# Mutating a minibinder against a YbaK domain protein

The target is a YbaK/aminoacyl-tRNA synthetase-associated domain-containing protein from Gammaproteobacteria.

Target sequence: MSLHARNLALLEEHAIAYREVSHEAVLDYPTAHVVRQRFGLRGVESKSLFLRLKDGTYAMLVTLEGARADWSQLKALLGTRPSVASDEELVRLTGCVPQCACPLGHAEDIVLLVDEAIFRHDYLIYSPGPPERTLEVATADLARLLPQLPNRVLHYRSG

Starting binder: RRVPSFDILRATASKEERLKVFEAFVANPRTGMMETALRRFYETGEPGGTTLRASPALIREVFAAAGVEPSDEVERLLQ

Folding the sequences together gives this model.
């Protein structure tokens, strides 16, 4: 099952309503903003960063556009300072496209670090895998989804 | 198991009832992000590269909030 299909199935299995839009490939924020405006998306733009830990495990940081990673907090939460995983690791381990990391739908051994700032907004927009698709979902529904995931979820605070 | 929201509006025959259902989708925080897509569809008849999904239970909640009885066609779509 593709990453895209896993993401849609995840939302549907949990009865989460969503909007999906089809567009040209989005691999940078200027293009994401064009798509956001074209479709009248109301959600805040997500940012996802795939991290490698020294013990060979991996994490996905899920945060907001424009947020800078707080590496000291990441070290404290993970127990060791992570590095950004390579594009090759991203593709192989998650099925994401480089520069288009997807926040959800990952194998349970990938830790999720989820930015609490997301939940100050009503809706989140994010990639379900393909750079040509964008999802928009209520953040209250995402808050209810996270504790039901098999992944370990850690609370991260940008700021 | 999920139903495209455009088909639900199309299957709601009364213009007055469609508007009530549209406004209830917009007012519900779980579906409110759909507003711009529903408005465009209401105005143009075209989905515009957009897919909307909601569970039958959530759609029934929206109809109840709108005060609109689902038509026979809507009920078939919710099955």
């Amino acid at each position: 099952m593709s990453l895209h299909a896993r993401n849609l199935a995840l939302l549907e299995e949990h009865a989460i309503a969503y909007r999906e839009v089809s567009h040209e490939a989005v691999l940078d924020y200027p293009t994401a903003h064009v798509v956001r405006q074209r479709f009248g998306l109301r959600g805040v733009e997500s940012k996802s960063l795939f991290l490698r830990l020294k013990d060979g495990t991996y994490a996905m940081l899920v945060t907001l556009e424009g947020a800078r990673a707080d590496w000291s907090q990441l070290k404290a939460l993970l127990g060791t300072r992570p590095s950004v995983a390579s594009d090759e690791e991203l593709v192989r381990l998650t099925g994401c496209v480089p520069q288009c990391a997807c926040p959800l739908g990952h194998a349970e051994d990938i830790v999720l670090l989820v930015d609490e700032a997301i939940f100050r907004h009503d809706y989140l927009i994010y990639s379900p895998g393909p750079p040509e698709r964008t999802l928009e979902v209520a953040t209250a529904d995402l808050a209810r989804l996270l504790p039901q995931l098999p992944n370990r979820v850690l609370h991260y605070r940008s700021g | 198991r999920r139903v495209p929201s455009f088909d639900i509006l199309r299957a709601t025959a009364s213009k007055e009832e469609r508007l009530k259902v549209f406004e209830a989708f917009v007012a519900n925080p779980r579906t409110g992000m759909m507003e711009t897509a529903l408005r465009r569809f209401y105005e143009t008849g075209e989905p515009g590269g957009t897919t909307l999904r909601a569970s039958p239970a959530l759609i029934r909640e929206v109809f109840a909030a709108a005060g609109v009885e689902p038509s026979d066609e809507v009920e078939r779509l919710l099955q």

All structures and binding effects here are computer predictions, not measurements.

## The binder's helices and their flanking loops

Step 1 is F22->I in binder helix 2, where the phenylalanine has no lasting contact with the target. The variant scores above the starting design and becomes the baseline. I22 does not reach the target either, and binder A37 eases off target R19. The contacts don't explain the gain; perhaps isoleucine suits the binder's own fold better.

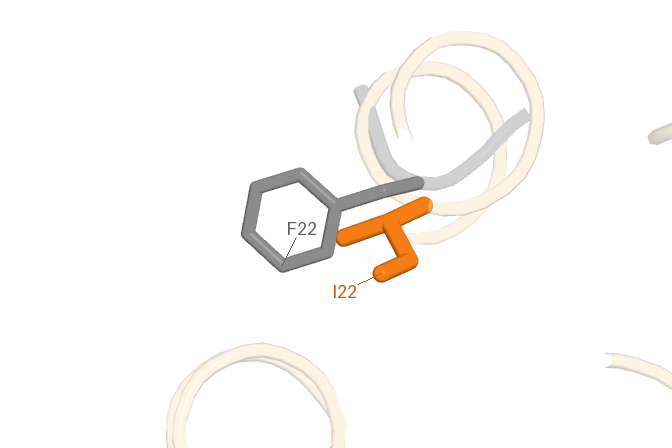
F22->I, old side chain gray and new one orange, with no target residue (blue in close-ups) near enough to draw. In every panel, a dashed line is a polar contact in that particular model; the text goes by what most predictions agree on, which may be fewer bonds.

Step 2 makes M33->N in helix 3, where methionine lies against target A17, Y18, Y123 and E136. Predicted affinity decreases sharply, and the binder can no longer be placed with confidence. A short, polar amide is probably a poor substitute for a long, nonpolar chain beside these tyrosines.

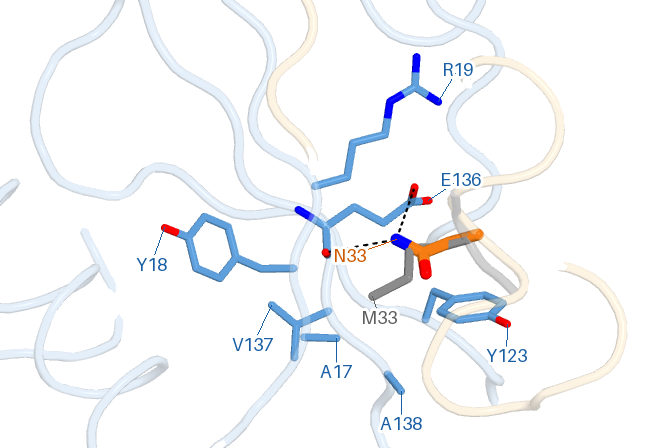
M33->N among target A17, Y18, Y123 and E136.

Step 3 combines R1->F, at a terminal residue that only grazes target E12, with M33->E in that same tyrosine patch. The pair scores far below the baseline and gives no reliable complex. A negative charge next to target E136 is a plausible cause, though the two mutations aren't separated.

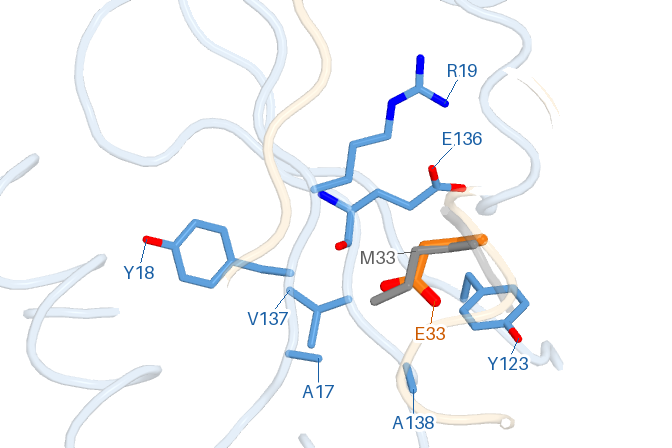
M33->E overlaid on the baseline pose, near target Y18, Y123 and E136.

In step 4, P29->W changes a loop proline whose backbone hydrogen bonds to target Y123. The predicted effect is strongly negative, leaving the binding mode uncertain. Proline restricts the backbone, so it may hold this loop in a shape that bulky, less constrained tryptophan does not maintain.

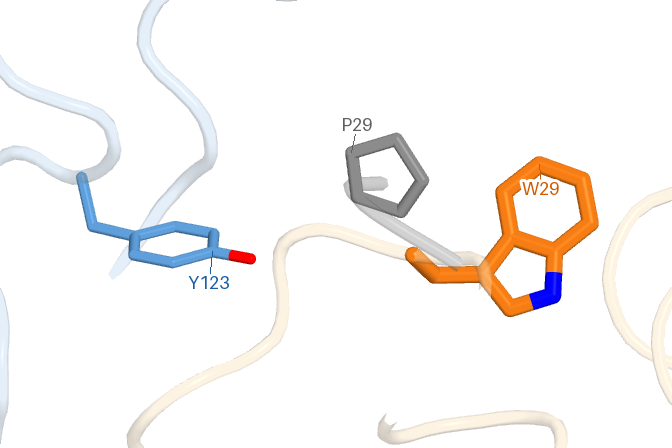
P29->W overlaid on the baseline pose, beside target Y123.

Step 5 tries M34->D in helix 3, where the methionine just brushes target A17 and Y18. This is expected to hurt badly, and no convincing docked arrangement emerges. With so little direct contact to lose, I suspect that M34 supports local packing, which a short, charged side chain would disturb.

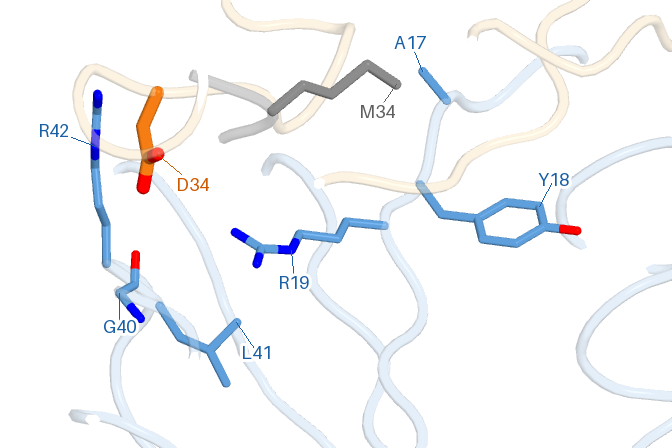
M34->D overlaid on the baseline pose, with target A17, Y18, R19 and R42.

Step 6 pairs S55->N, at a loop residue resting on target A15, with L58->F, at a helix 4 residue that skims target A17. Predicted affinity decreases steeply, and the binder's placement becomes unreliable. Both replacements are larger, so crowding is possible, but either could be responsible.

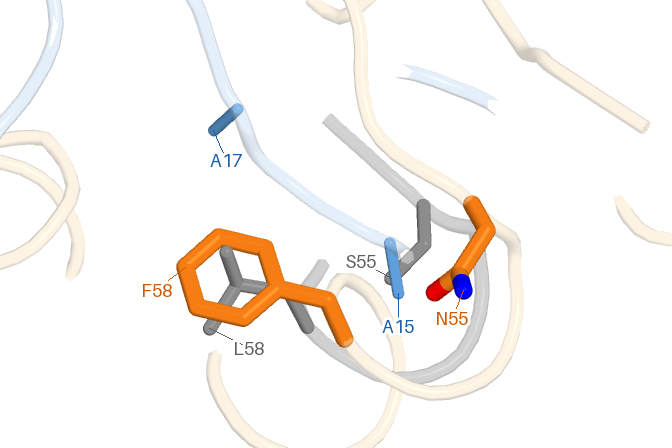
S55->N and L58->F with target A15 and A17.

Step 7 is E35->W, replacing a helix 3 glutamate that leans on target R42 and forms a salt bridge with it. It scores far below the baseline. There is no trustworthy complex to inspect, so this variant alone cannot distinguish loss of the charge from the bulk of the indole ring.

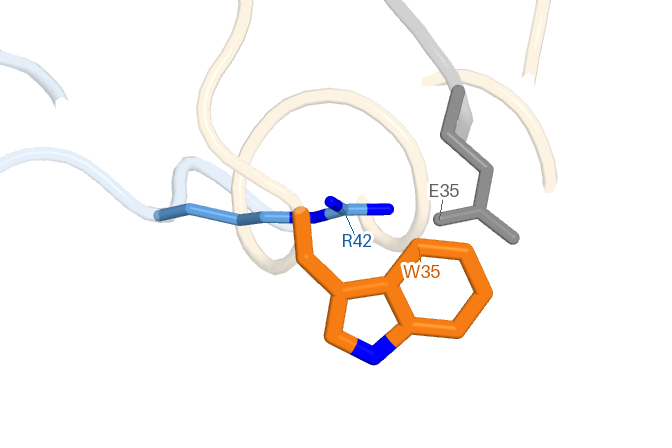
E35->W overlaid on the baseline pose, next to target R42.

## Around the target strand at Y18 and R19

Step 8 makes R53->N in the binder's strand, where the arginine pairs backbone to backbone with target Y18 and also lies against it. Predicted affinity increases, so N53 joins I22 in the baseline. Asparagine keeps both interactions. Binder R2 engages target E12 through packing and a salt bridge, as it did in the starting design, while binder E35 stops packing against target R42. A smaller, neutral residue at 53 may leave more room for R2 nearby.

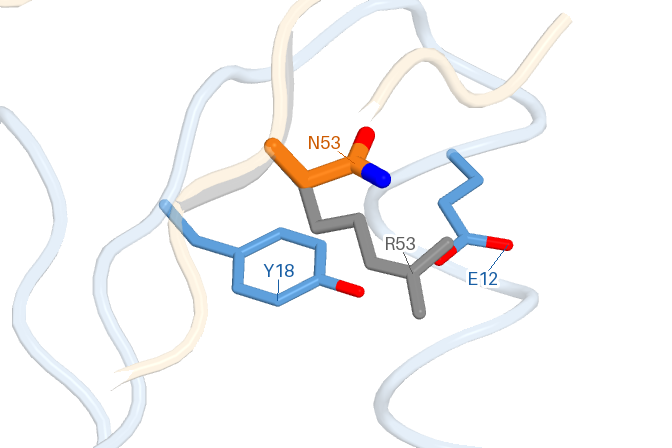
R53->N with target E12 and Y18.

Step 9 tests M33->R, again replacing the methionine that touches target A17, Y18, Y123 and E136. The predicted effect is negative and large, with no dependable binding mode. Arginine has length and could in principle pair with target E136, which suggests that the patch needs nonpolar character as well as reach.

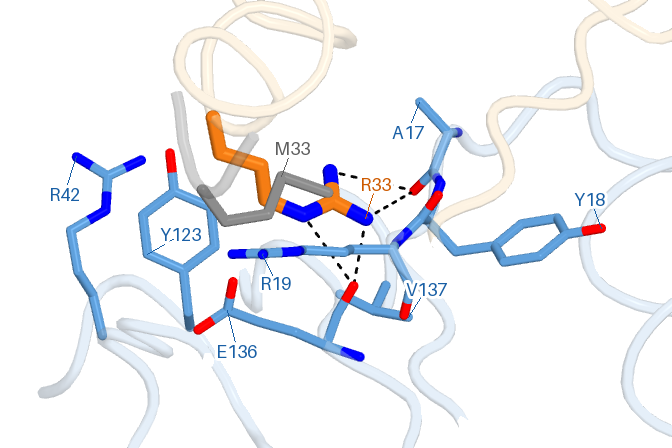
M33->R among target Y18, R19, R42, Y123 and E136.

Step 10 brings R30->T together with L52->K. Binder R30, in a loop, hydrogen bonds to the backbone of target A15 and sits against target D141 in a salt bridge, close to the like charge of target R144. Binder L52, in the strand, rests on target R19. Together the mutations are expected to hurt severely, and the complex becomes uncertain. Losing the salt bridge or putting lysine beside an arginine could each account for it.

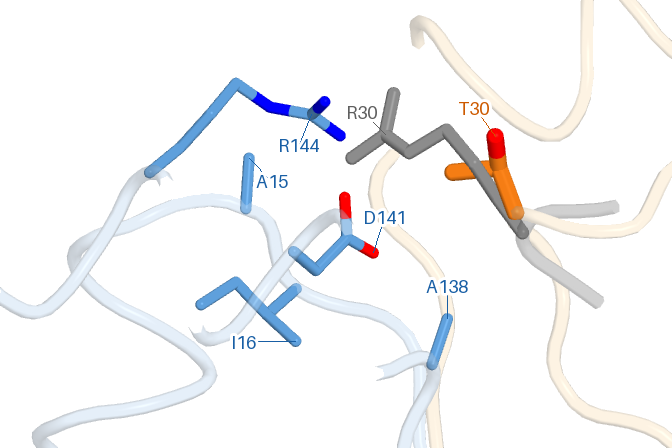
R30->T overlaid on the baseline pose, with target A15, D141 and R144.

In step 11, A37->G removes a helix 3 methyl group that only lightly meets target R19. The variant scores far below the baseline and cannot be docked confidently. Glycine favors helices much less than alanine does, so a less stable helix seems likelier than a lost contact.

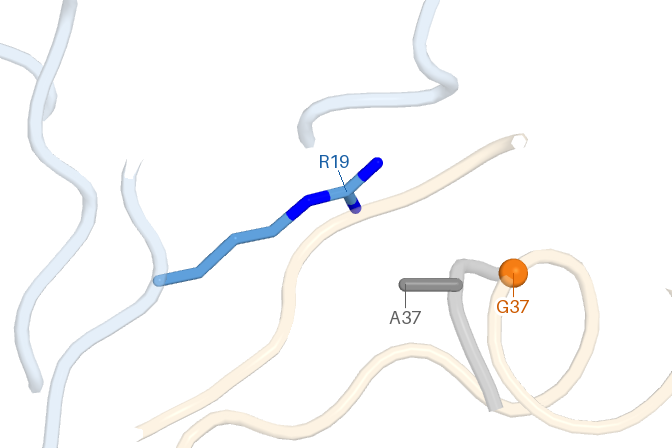
A37->G overlaid on the baseline pose, near target R19.

Step 12 combines M34->L, at the methionine brushing target A17 and Y18, with N53->S, at the strand residue paired with target Y18. Predicted affinity decreases greatly. Yet S53 retains the backbone bond and packing, L34 now touches target R19, and binder T50 gains a hydrogen bond to that arginine. These contacts don't explain the drop, and neither mutation is tested alone.

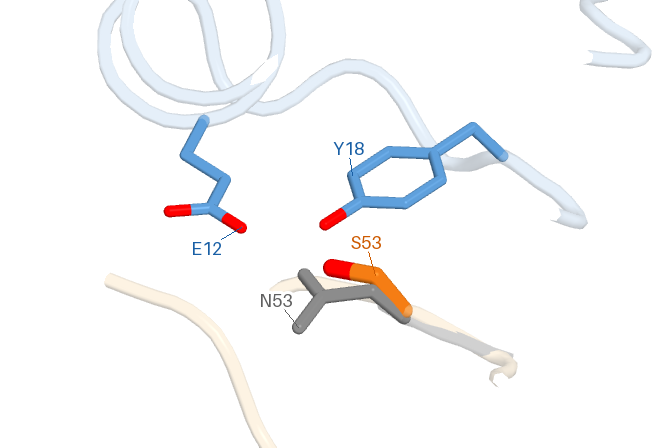
N53->S with target E12 and Y18.

## The binder's N-terminus and target E12

Step 13 is R1->Y, at the residue that grazes target E12. It scores about level with the baseline and is not kept. Tyrosine makes the same marginal contact, suggesting that this side chain contributes little.

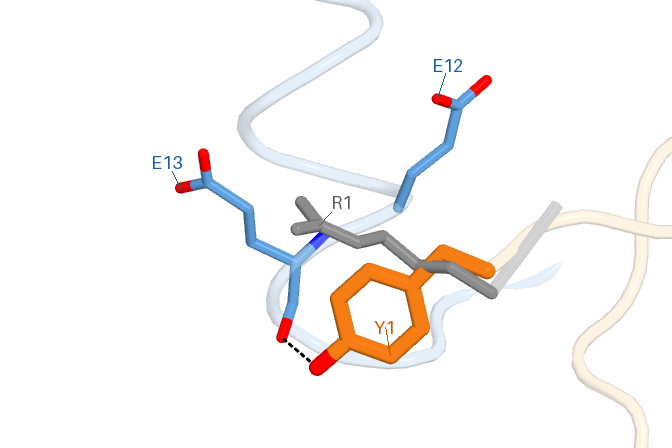
R1->Y near target E12 and E13.

Step 14 makes R2->L and S5->V. Binder R2 lies against target E12 in a salt bridge, while S5, in helix 1, has no persistent target contact. The predicted effect is positive, and both mutations enter the baseline. L2 nestles against target E12, A15, I16 and Y18, and V5 stays off the interface. Elsewhere, binder M33 gains a backbone hydrogen bond to target R19, and binder S55 leaves target A15. Broader nonpolar packing may outweigh an exposed salt bridge, although V5 could contribute through the fold.

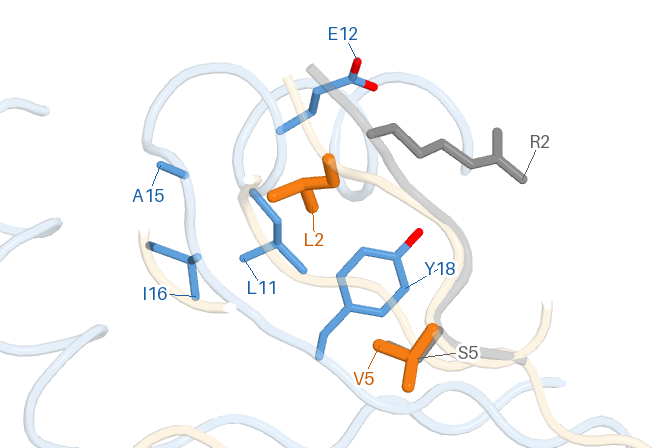
R2->L and S5->V with target L11, E12, A15, I16 and Y18.

## Helix 3 beside target R42 and Y123

Step 15 pairs G32->E with N53->H. The backbone of binder G32, in helix 3, hydrogen bonds to target R42 and Y123. Binder N53 by now has a further hydrogen bond to target Y18, besides its backbone pairing and packing. This variant scores below the baseline. H53 preserves those interactions, and E32 forms a salt bridge with target R42 and a hydrogen bond with target Y123. However, binder R30 loses its bond to target A15, and binder T36 its packing against target G40. The new charge pair may come at the expense of the surrounding fit, but the histidine's share is unknown.

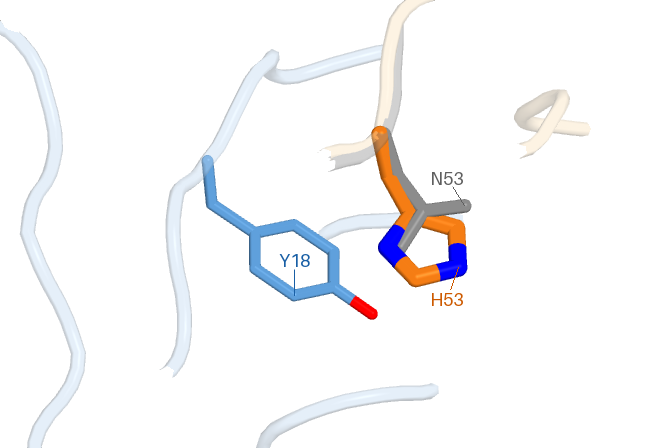
N53->H against target Y18.

Step 16 tries M33->P, where methionine currently contacts target Y18, Y123 and E136 and bonds through its backbone to target R19. Predicted affinity decreases by a wide margin. Proline keeps only target Y123 and E136, and the hydrogen bonds from binder R30 to target A15 and from binder G32 to target Y123 disappear. The ring is probably too short to span the patch and may distort the backbone.

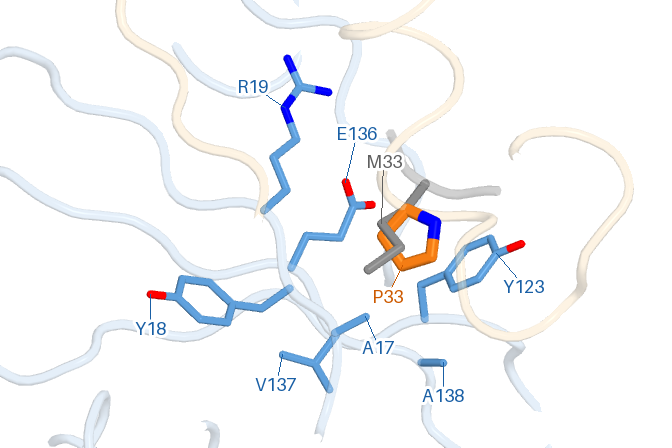
M33->P among target Y18, R19, Y123 and E136.

Step 17 combines M33->V, in the same patch, with T36->I. Binder T36, also in helix 3, hydrogen bonds to target R19 and the backbone of target F39, and sits against target G40. The predicted effect is heavily negative. V33 touches target Y123, E136 and V137 but misses Y18, while I36 trades threonine's contacts for packing on target R42. Binder R40 also ends up near the like charge of target R19. Shorter reach at 33 and the missing hydroxyl at 36 are both plausible causes.

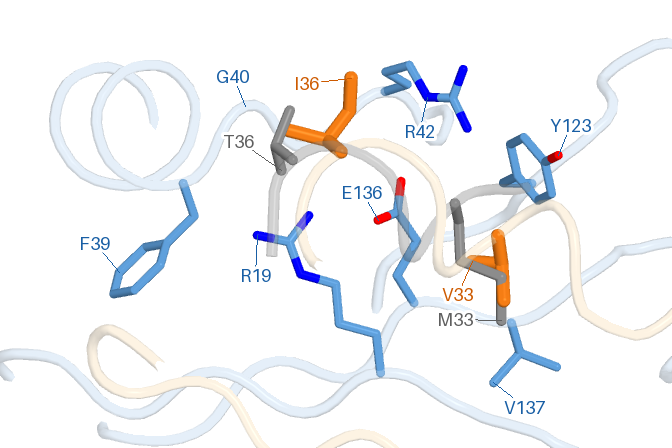
M33->V and T36->I with target R19, F39, G40, R42, Y123 and E136.

In step 18, E35->G removes the side chain that forms a salt bridge with target R42. Predicted affinity is essentially unchanged, and the baseline keeps E35. Glycine makes no stable target contact, while binder R30 gains packing on target D141. The salt bridge at 35 therefore looks dispensable, which points to tryptophan's bulk as the problem in step 7.

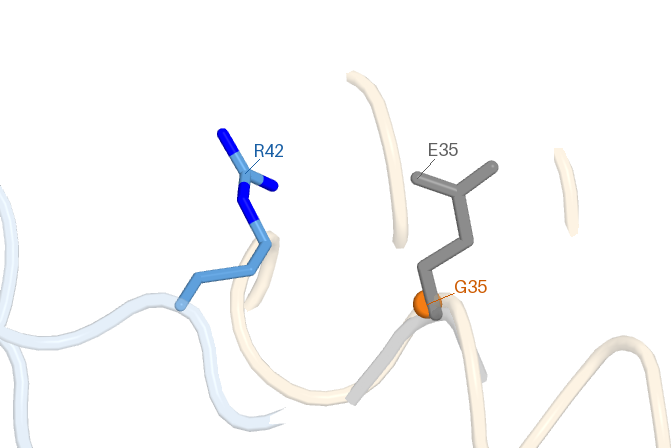
E35->G beside target R42.

Step 19 is G32->K, at the glycine whose backbone bonds to target R42 and Y123. It is expected neither to help nor to hurt, so G32 stays. Lysine gives up those bonds and lies along target R42 despite their shared positive charge. The added packing may offset the costs.

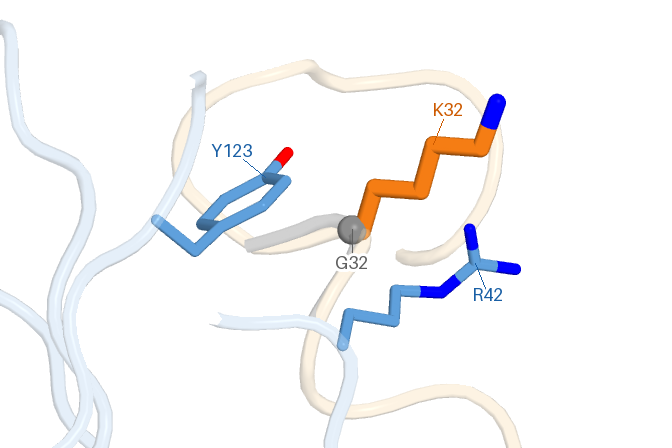
G32->K with target R42 and Y123.

## The interface as a whole

The best design carries R2->L, S5->V, F22->I and R53->N. It scores far above the starting binder, and its interface is predicted with confidence.

Final binder: RLVPVFDILRATASKEERLKVIEAFVANPRTGMMETALRRFYETGEPGGTTLNASPALIREVFAAAGVEPSDEVERLLQ

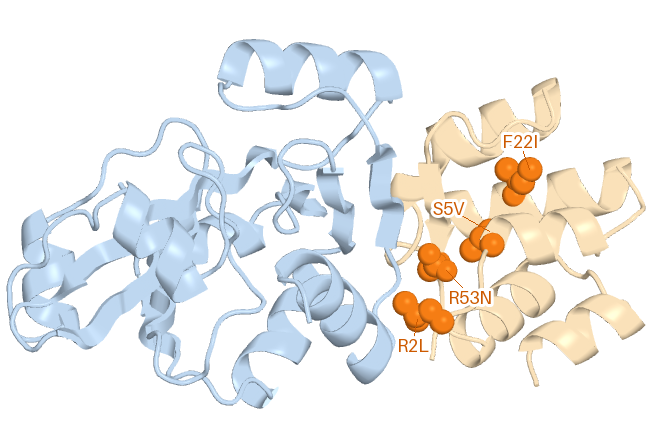
The final complex, target pale blue and binder pale orange, with side chains that differ from the start as orange spheres.

The predictions favor a binder that pairs its backbone at 49, 51 and 53 with target S22, E20 and Y18, while binder T50 and L52 cover target R19. At position 53, asparagine is preferred to arginine. Beside this strand, the clearest preference is for long, flexible, nonpolar methionine at 33, spanning target Y18, Y123 and E136. Every variant that replaces it scores far lower.

The predictions also favor keeping binder P29, M34 and A37, probably for structural support. On the weaker evidence of paired mutations, they favor leucine at 2 against the patch around target A15 and I16, arginine at 30 facing target D141, and threonine at 36 bonding to target R19 and F39.

Binder positions 1, 32 and 35 each accept a very different residue with little predicted change, and salt bridges to target R42 appear to buy little. The changes to avoid, by these predictions, are short or charged residues at 33, tryptophan at 29 or 35, aspartate at 34, glycine at 37, and enlarging 55 and 58 together.